Mutating a minibinder against a DUF4926 domain-containing protein

The surface that the binder covered was a patch of strands and loops on a DUF4926 domain-containing protein from Methylobacterium. Arginines stood on the strands, while the loops offered prolines, valines and a leucine. A 90-residue minibinder lay across this patch with its first and second helices. All structures and binding outcomes here were predicted by computer, and none was measured.

The target sequence: MSYDLVRQTHPGAPAVVGARVRHTPTGRLGRVAPAVPGLGALLRVRFEGEVLPCRVDPDSLVFETAALVTLPERRP

The starting design: HNFKHLSLDDKARIIDGIVVIVAKQAGDKGLSEKDYVRVEKTVLKELKKGKGAKDILKALKKILPPEIAKKIEKDLKEFMKEMEEYLDQQ

Predicted complex (target, then binder):
């Protein structure tokens, strides 16, 4: 169960389960949900504020880079 | 503590984990995409009520083929226990 087809057909797409993503047409933030059989070359994304994931064209998604923060080592 | 006050992120972690468990036991041809959407909706409904592993499994037995429902029981209970322990450490 993977996004191998998406990675092959859309090499730059954020096809990583759990990745934070942004939907470029709307600016909405979400996370990539696990792939399921029968999905084809789509990503399942759970958007913030939404109850369930939806199918999204990989070309409409990018990794959300604003979440990349150097974390301090003080966290126990 | 129970699951009554789960964040959206914690609900998502639980739903995603259960989907992976179901998909592992169902295989590539056992369930359709619509079946997985139904699984997600079912689990979310139970989580919103603060329900745990037993009630979630009971609800999933209503929508899954019996063989798949039986195969996921051990892994689902174990996963939910691990999630409970994770949440208690927060």
């Amino acid at each position: 169960m993977s996004y191998d087809l998406v990675r092959q057909t859309h090499p730059g797409a954020p096809a990583v389960v759990g990745a934070r993503v942004r939907h470029t047409p709307t600016g909405r933030l979400g996370r990539v949900a696990p792939a399921v059989p029968g999905l084809g070359a789509l990503l399942r994304v759970r958007f913030e504020g939404e109850v369930l994931p939806c199918r999204v064209d990989p070309d409409s998604l990018v990794f959300e880079t604003a979440a990349l923060v150097t974390l301090p080592e003080r966290r126990p | 503590h129970n699951f009554k006050h789960l964040s959206l992120d914690d609900k998502a972690r639980i739903i995603d984990g259960i989907v992976v468990i179901v998909a592992k036991q169902a295989g590539d041809k056992g369930l359709s995409e619509k079946d997985y959407v139904r699984v997600e909706k079912t689990v979310l409904k139970e989580l919103k009520k603060g329900k745990g592993a037993k009630d979630i499994l009971k609800a999933l037995k209503k929508i899954l083929p019996p063989e798949i429902a039986k195969k996921i029981e051990k892994d689902l209970k174990e996963f939910m226990k691990e999630m409970e322990e994770y949440l208690d450490q927060q």

At the start, the binder's first helix ran past the target's Gly49, Arg46, Pro34 and Met1. Its second helix met the target's Arg55, Val36, Pro37, Arg44 and the stretch from Val51 to Pro53. Each round mutated the best design so far, the working design, and was compared with it.

1. With L8Y+L44F, the binder was predicted to bind more tightly. On the first helix, Tyr8 lay against the target's Gly49, as Leu8 had. On the second, Phe44 kept the contact that Leu44 had made with the target's Val51 but gave up Leu52. Elsewhere, the binder's Asp9 formed a salt bridge with Arg31, its Val19 reached Pro34, and its Asp28 hydrogen-bonded to the backbone of Met1, while its Ala12 left Arg46 and its Glu33 stopped packing against Arg55. The broader aromatic side chains may have seated the helices better, though neither could be credited alone. Both entered the working design.

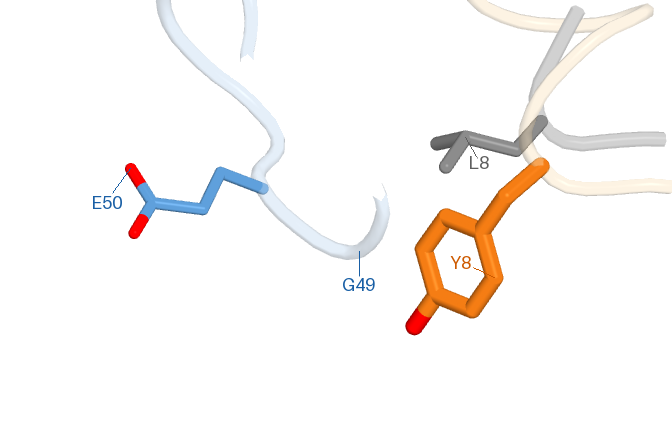
L8Y near the target's Gly49 and Glu50, with the old side chain in gray, the new one in orange and target residues in blue. These views use one predicted model apiece and draw its polar contacts as dashes; a bond that most other predictions lack is treated as absent in the text.

2. E33W+F44Q was predicted to bind much more weakly, and the binder could no longer be placed reliably on the target. On the second helix, Glu33 had rested against the target's Val36 and formed a salt bridge with Arg55, while Phe44 had covered Val51. Tryptophan has no charge to offer an arginine, and glutamine is a polar substitute for a greasy ring. Either change could have done the damage, and both were dropped.

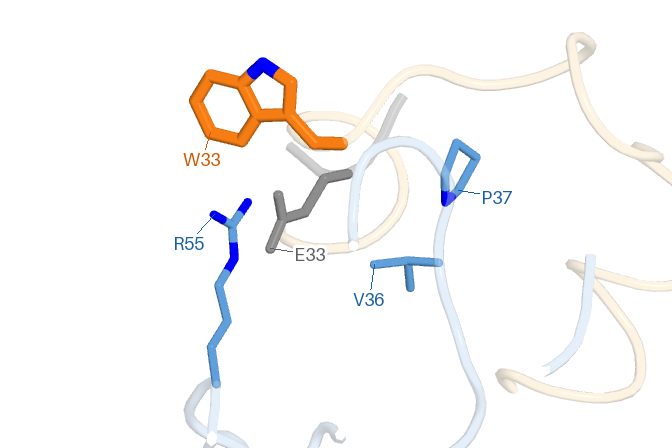
E33W laid onto the earlier design's pose, beside the target's Val36, Pro37 and Arg55.

3. The single mutation E40L gave a design predicted to bind far more weakly, with no dependable docked position. The binder's Glu40, on the second helix, had been forming salt bridges with the target's Arg44 and Arg46 while packing against Pro53. Leucine could in principle pack against a proline, but it would leave those arginines without the carboxylate that had sat between them. Glu40 stayed.

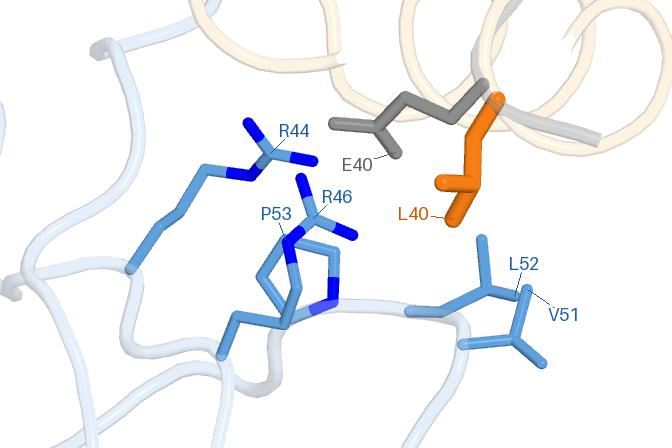
E40L laid onto the earlier design's pose, among the target's Arg44, Arg46, Val51, Leu52 and Pro53.

4. Next came E40V, which was also predicted to bind much more weakly and left the binder's placement uncertain. Valine is short, branched and uncharged, so it could not replace the glutamate's salt bridges to the target's Arg44 and Arg46. Since a smaller nonpolar residue fared poorly too, the trouble with leucine was probably more than a matter of bulk. The working design was unchanged.

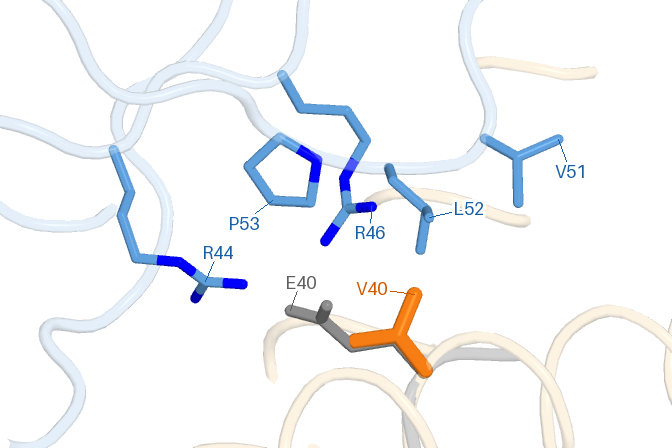
E40V laid onto the earlier design's pose, with the target's Arg44, Arg46 and Val51 to Pro53.

5. On the first helix, D16L led to a binder predicted to bind far more weakly, and no trustworthy arrangement of the complex emerged. The binder's Asp16 had nestled against the target's Ala33 and Pro34 and formed a salt bridge with Arg46. Those nonpolar neighbors might seem to suit leucine, but the result suggested that the charge mattered more. Arg46 was apparently an anchor for both helices, through the binder's Asp16 and Glu40. The aspartate was kept.

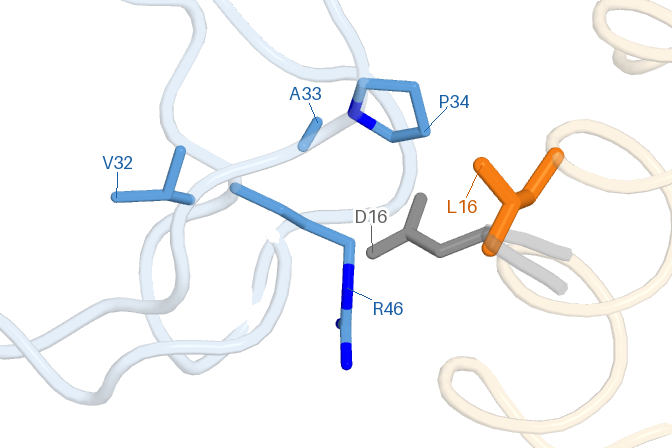
D16L beside the target's Val32, Ala33, Pro34 and Arg46.

6. With E40N, the design was predicted to bind much more weakly, again without a clear position on the target. Asparagine can make hydrogen bonds, but it is neutral and a carbon shorter than glutamate. Polarity alone seemed unable to replace the salt bridges to the target's Arg44 and Arg46, although this round could not separate lost charge from lost reach. The mutation was set aside.

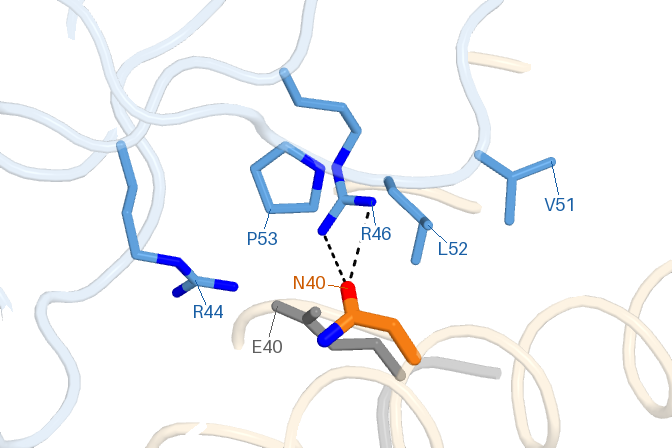
E40N among the target's Arg44, Arg46, Val51, Leu52 and Pro53.

7. E33K was predicted to make the binder bind far more weakly, and its docking became unreliable. Where Glu33 had paired with the target's Arg55 and touched Val36, lysine brought a positive charge that would be expected to repel the arginine. Because this mutation came alone, it showed that position 33 was sensitive in its own right. The tryptophan there might therefore have been enough to explain round 2. Glu33 remained.

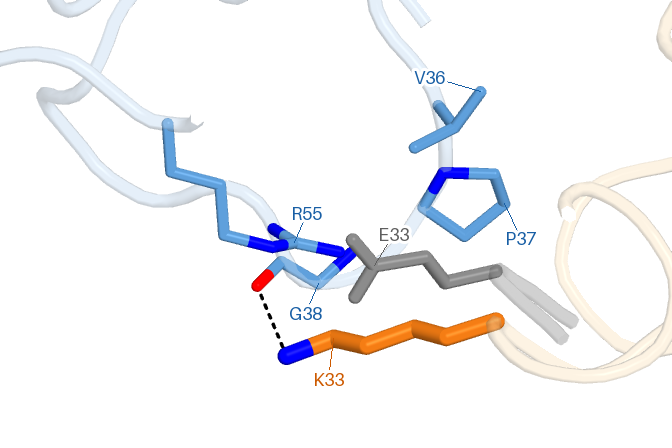
E33K near the target's Val36, Pro37, Gly38 and Arg55.

8. The F44W variant was predicted to bind much more tightly. Tryptophan lay on the target's Val51, just as phenylalanine had, and its larger ring system plausibly covered that nonpolar side chain more fully. The first helix adjusted as well. The binder's Tyr8 gained hydrogen bonds to the backbone of the target's Phe47 and Gly49, and its Ala12 returned to Arg46, although its Asp9 lost the salt bridge to Arg31. The gain belonged to this one mutation, even if part of it may have arisen at a distance. Trp44 joined the working design.

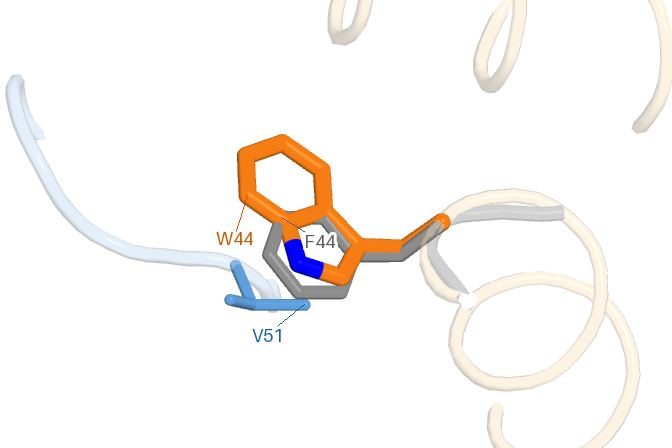
F44W against the target's Val51.

9. For V19I+K41N, the prediction was that the design would bind far more weakly. On the first helix, Ile19 still leaned on the target's Pro34, as Val19 had. On the second, Lys41 had lain against the target's Leu52, whereas Asn41 only grazed Val51 and Leu52. Lysine has a long hydrocarbon stem that can pack against a leucine, and the short, polar asparagine offers little of that. This was a plausible cause, but a poor fit of the bulkier isoleucine could not be excluded. Neither mutation was retained.

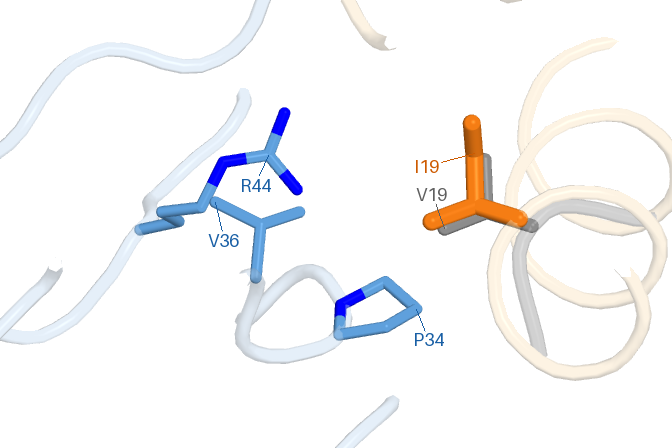
V19I with the target's Pro34, Val36 and Arg44.

10. E40Q yielded a design predicted to bind much more weakly. Gln40 made a hydrogen bond to the target's Arg44 and touched Leu52, in place of the glutamate's salt bridges to Arg44 and Arg46 and its packing on Pro53. The first helix loosened too: the binder's Tyr8 lost its contact with Glu48 and its hydrogen bond to Gly49, and its Val19 came off Pro34. Glutamine has nearly the size and shape of glutamate, so this was the clearest sign that position 40 needed the negative charge itself. Glu40 was kept.

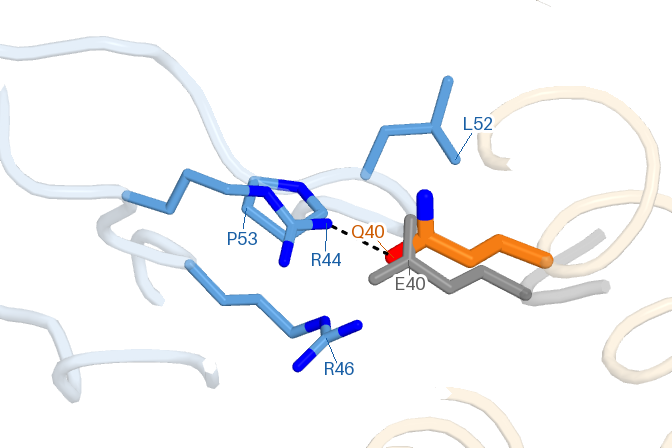
E40Q beside the target's Arg44, Arg46, Leu52 and Pro53.

11. The pair I15V+E40N was predicted to bind far more weakly, with no convincing placement of the binder. Ile15, on the first helix, had only brushed the target's Arg46, so trimming it to valine removed little direct contact. Asparagine at position 40 again took away the charge that had paired with the target's Arg44 and Arg46. That mutation had been very costly alone in round 6, so little could be learned about Val15. Both were discarded.

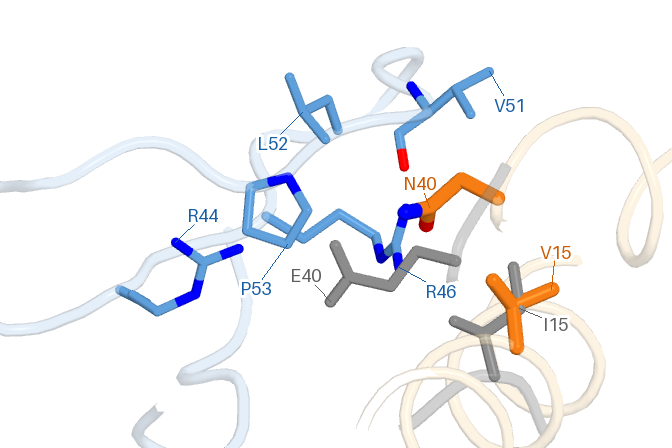
E40N and I15V, with the target's Arg44, Arg46 and Val51 to Pro53.

12. D16K+E40A produced a binder predicted to bind much more weakly, and its position on the target was left in doubt. Both acidic residues that had paired with the target's Arg46 were gone. Lysine put a like charge where Asp16 had been, and alanine was too small and too inert to replace Glu40 against Arg44, Arg46 and Pro53. Their separate costs could not be told apart, and the working design kept both acids.

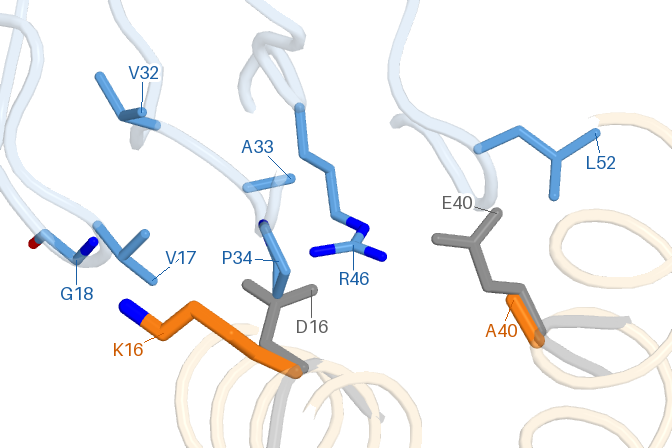
D16K and E40A laid onto the earlier design's pose, with target residues including Ala33, Pro34, Arg46 and Leu52.

13. With K11Y+A12S, both on the first helix, the design was predicted to bind more tightly. Lys11 had made no lasting contact, but Tyr11 packed against the target's Glu50 and hydrogen-bonded to its backbone. Ala12 had rested on the target's Arg46, whereas Ser12 only skimmed Arg31 and Arg46. Meanwhile, the binder's Tyr8 gave up Gly49 and its hydrogen bond to Phe47, packing instead against Arg31 and hydrogen-bonding to the backbone of Arg31 and Arg46. Tyrosine suits such an edge, with a ring for packing and a hydroxyl for exposed backbone. Tyr11 looked the likelier contributor, but it was not tested without Ser12. Both went into the working design.

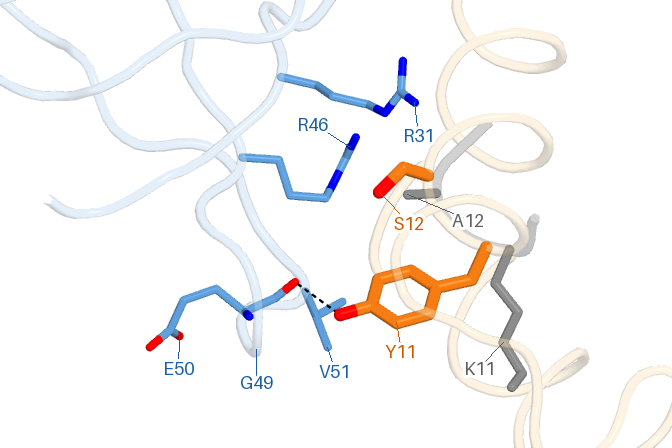
K11Y and A12S near the target's Arg31, Arg46, Gly49, Glu50 and Val51.

14. The D16Q+L31E design was predicted to bind more weakly. Gln16 lacked the aspartate's salt bridge to the target's Arg46 and its contact with Ala33. It stayed on Pro34, reached Pro53 and hydrogen-bonded to Arg44. In a loop of the binder, Leu31 had scarcely met the target's Pro37, while Glu31 made a backbone-to-backbone hydrogen bond with Gly38. The whole binder shifted, and its Tyr8 left Arg31 and the backbone of Arg46 for Gly49, Glu50 and Val51. The new contacts apparently did not repay the lost ones, though either mutation could have contributed. Neither was carried forward.

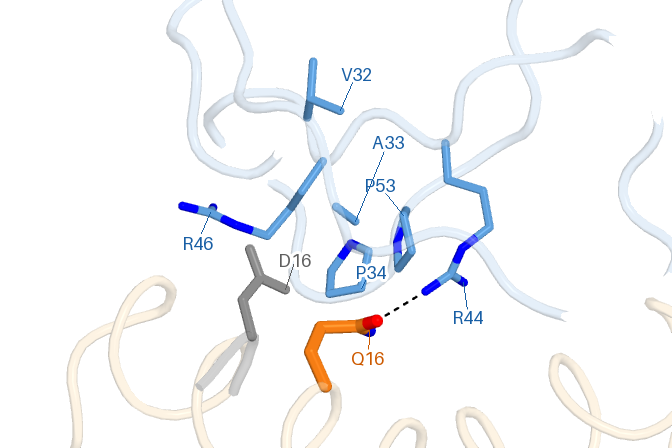
D16Q among the target's Val32, Ala33, Pro34, Arg44, Arg46 and Pro53.

15. After K41M, the binder was predicted to bind about as tightly as before. Methionine lay against the target's Leu52, as lysine had. Both side chains are long, flexible and unbranched, which suggested that position 41 contributed through packing and had little need of its positive charge. With nothing gained, the working design kept Lys41.

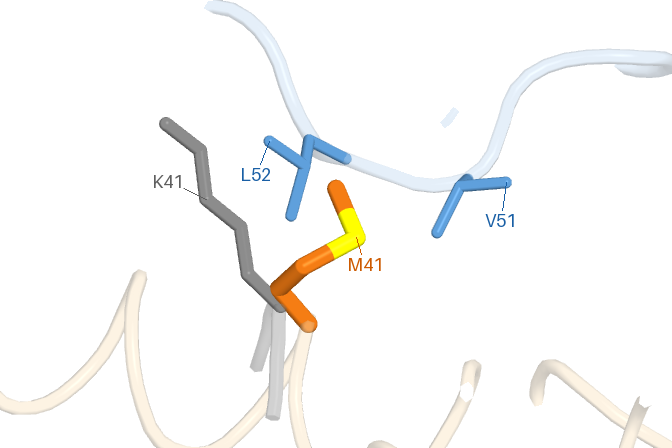
K41M beside the target's Val51 and Leu52.

16. S12W+E40D was predicted to bind far more weakly, and the complex had no well-supported arrangement. Tryptophan brought a large ring to where the binder's Ser12 had lightly touched the target's Arg31 and Arg46, and may have crowded them. Aspartate preserved the charge of Glu40 but, being shorter, may have struggled to reach Arg44 and Arg46. Since the mutations came together, a need for glutamate's full length remained only a possibility. Both were dropped.

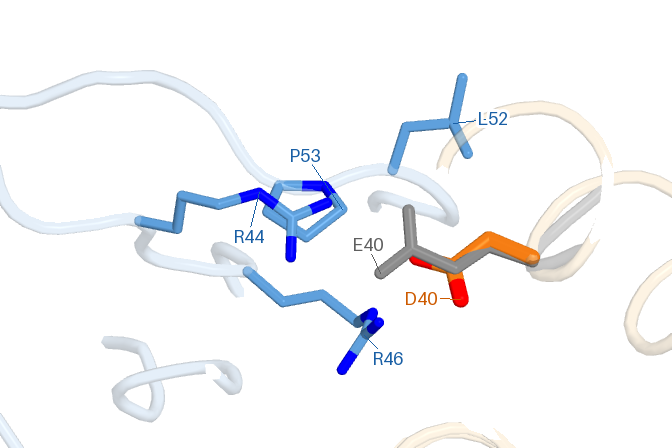
E40D laid onto the earlier design's pose, with the target's Arg44, Arg46, Leu52 and Pro53.

17. K41F+W44L gave a design predicted to bind much more weakly. The rigid Phe41 made only glancing contact with the target's Val51 and Leu52, where lysine had packed against Leu52. Leu44 still met Val51, but with far less surface to offer than tryptophan, and the binder's Tyr11 stopped packing against the target's Glu50. The result agreed with the preference for a large ring seen in round 8, although Phe41 may have shared the blame. The working design kept Lys41 and Trp44.

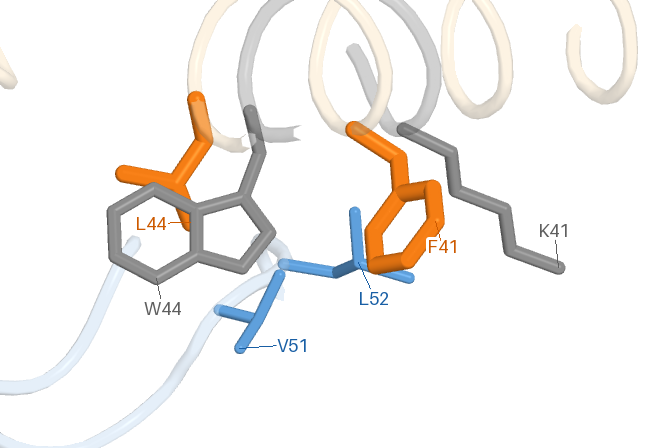
K41F and W44L against the target's Val51 and Leu52.

The best design overall was the one from round 13, which differed from the start by L8Y+K11Y+A12S+L44W. It was predicted to bind much more tightly than the starting design, with a well-defined modelled interface.

The final design: HNFKHLSYDDYSRIIDGIVVIVAKQAGDKGLSEKDYVRVEKTVWKELKKGKGAKDILKALKKILPPEIAKKIEKDLKEFMKEMEEYLDQQ

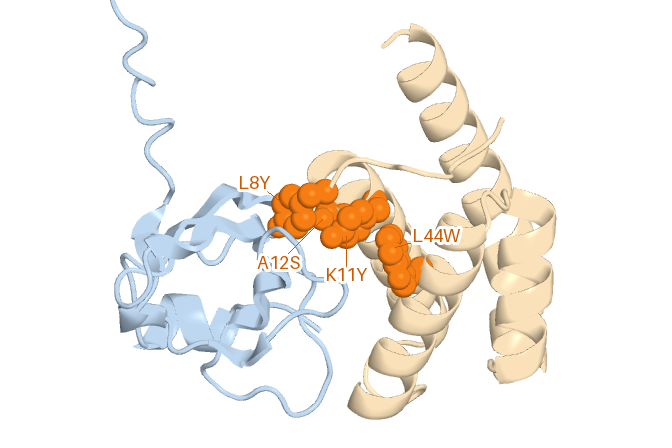
The whole final complex, with the target in pale blue, the binder in pale orange and the side chains that differ from the start as orange spheres.

What the predictions favored against this target was, first, a set of acidic side chains facing its arginines. The binder's Glu40 paired with Arg44 and Arg46, its Asp16 with Arg46, and its Glu33 with Arg55. The evidence was strongest at position 40, where even glutamine fell far short. In the final model, the binder's Asp9 also paired with Arg20 and Arg31, while its Arg13 sat near the like charge of Arg31, but neither position was tested.

Around those charges, the predictions favored aromatic side chains along the target's Phe47 to Val51 stretch. Tryptophan at binder position 44, over Val51, gave the one large gain traceable to a single mutation. Tyrosines at 8 and 11 combined packing with hydrogen bonds to the target's backbone, though each arrived with another mutation. Position 41 did well with a long, flexible side chain against Leu52, and the binder's Val19, Val20, Tyr36 and Val37 supplied further nonpolar contact.

The changes to avoid, by these predictions, were removing the negative charge at binder position 16 or 40 and reversing it at 33. Shrinking position 44, placing a bulky ring at 12, or putting asparagine or phenylalanine at 41 also looked unfavorable, on the weaker evidence of paired mutations.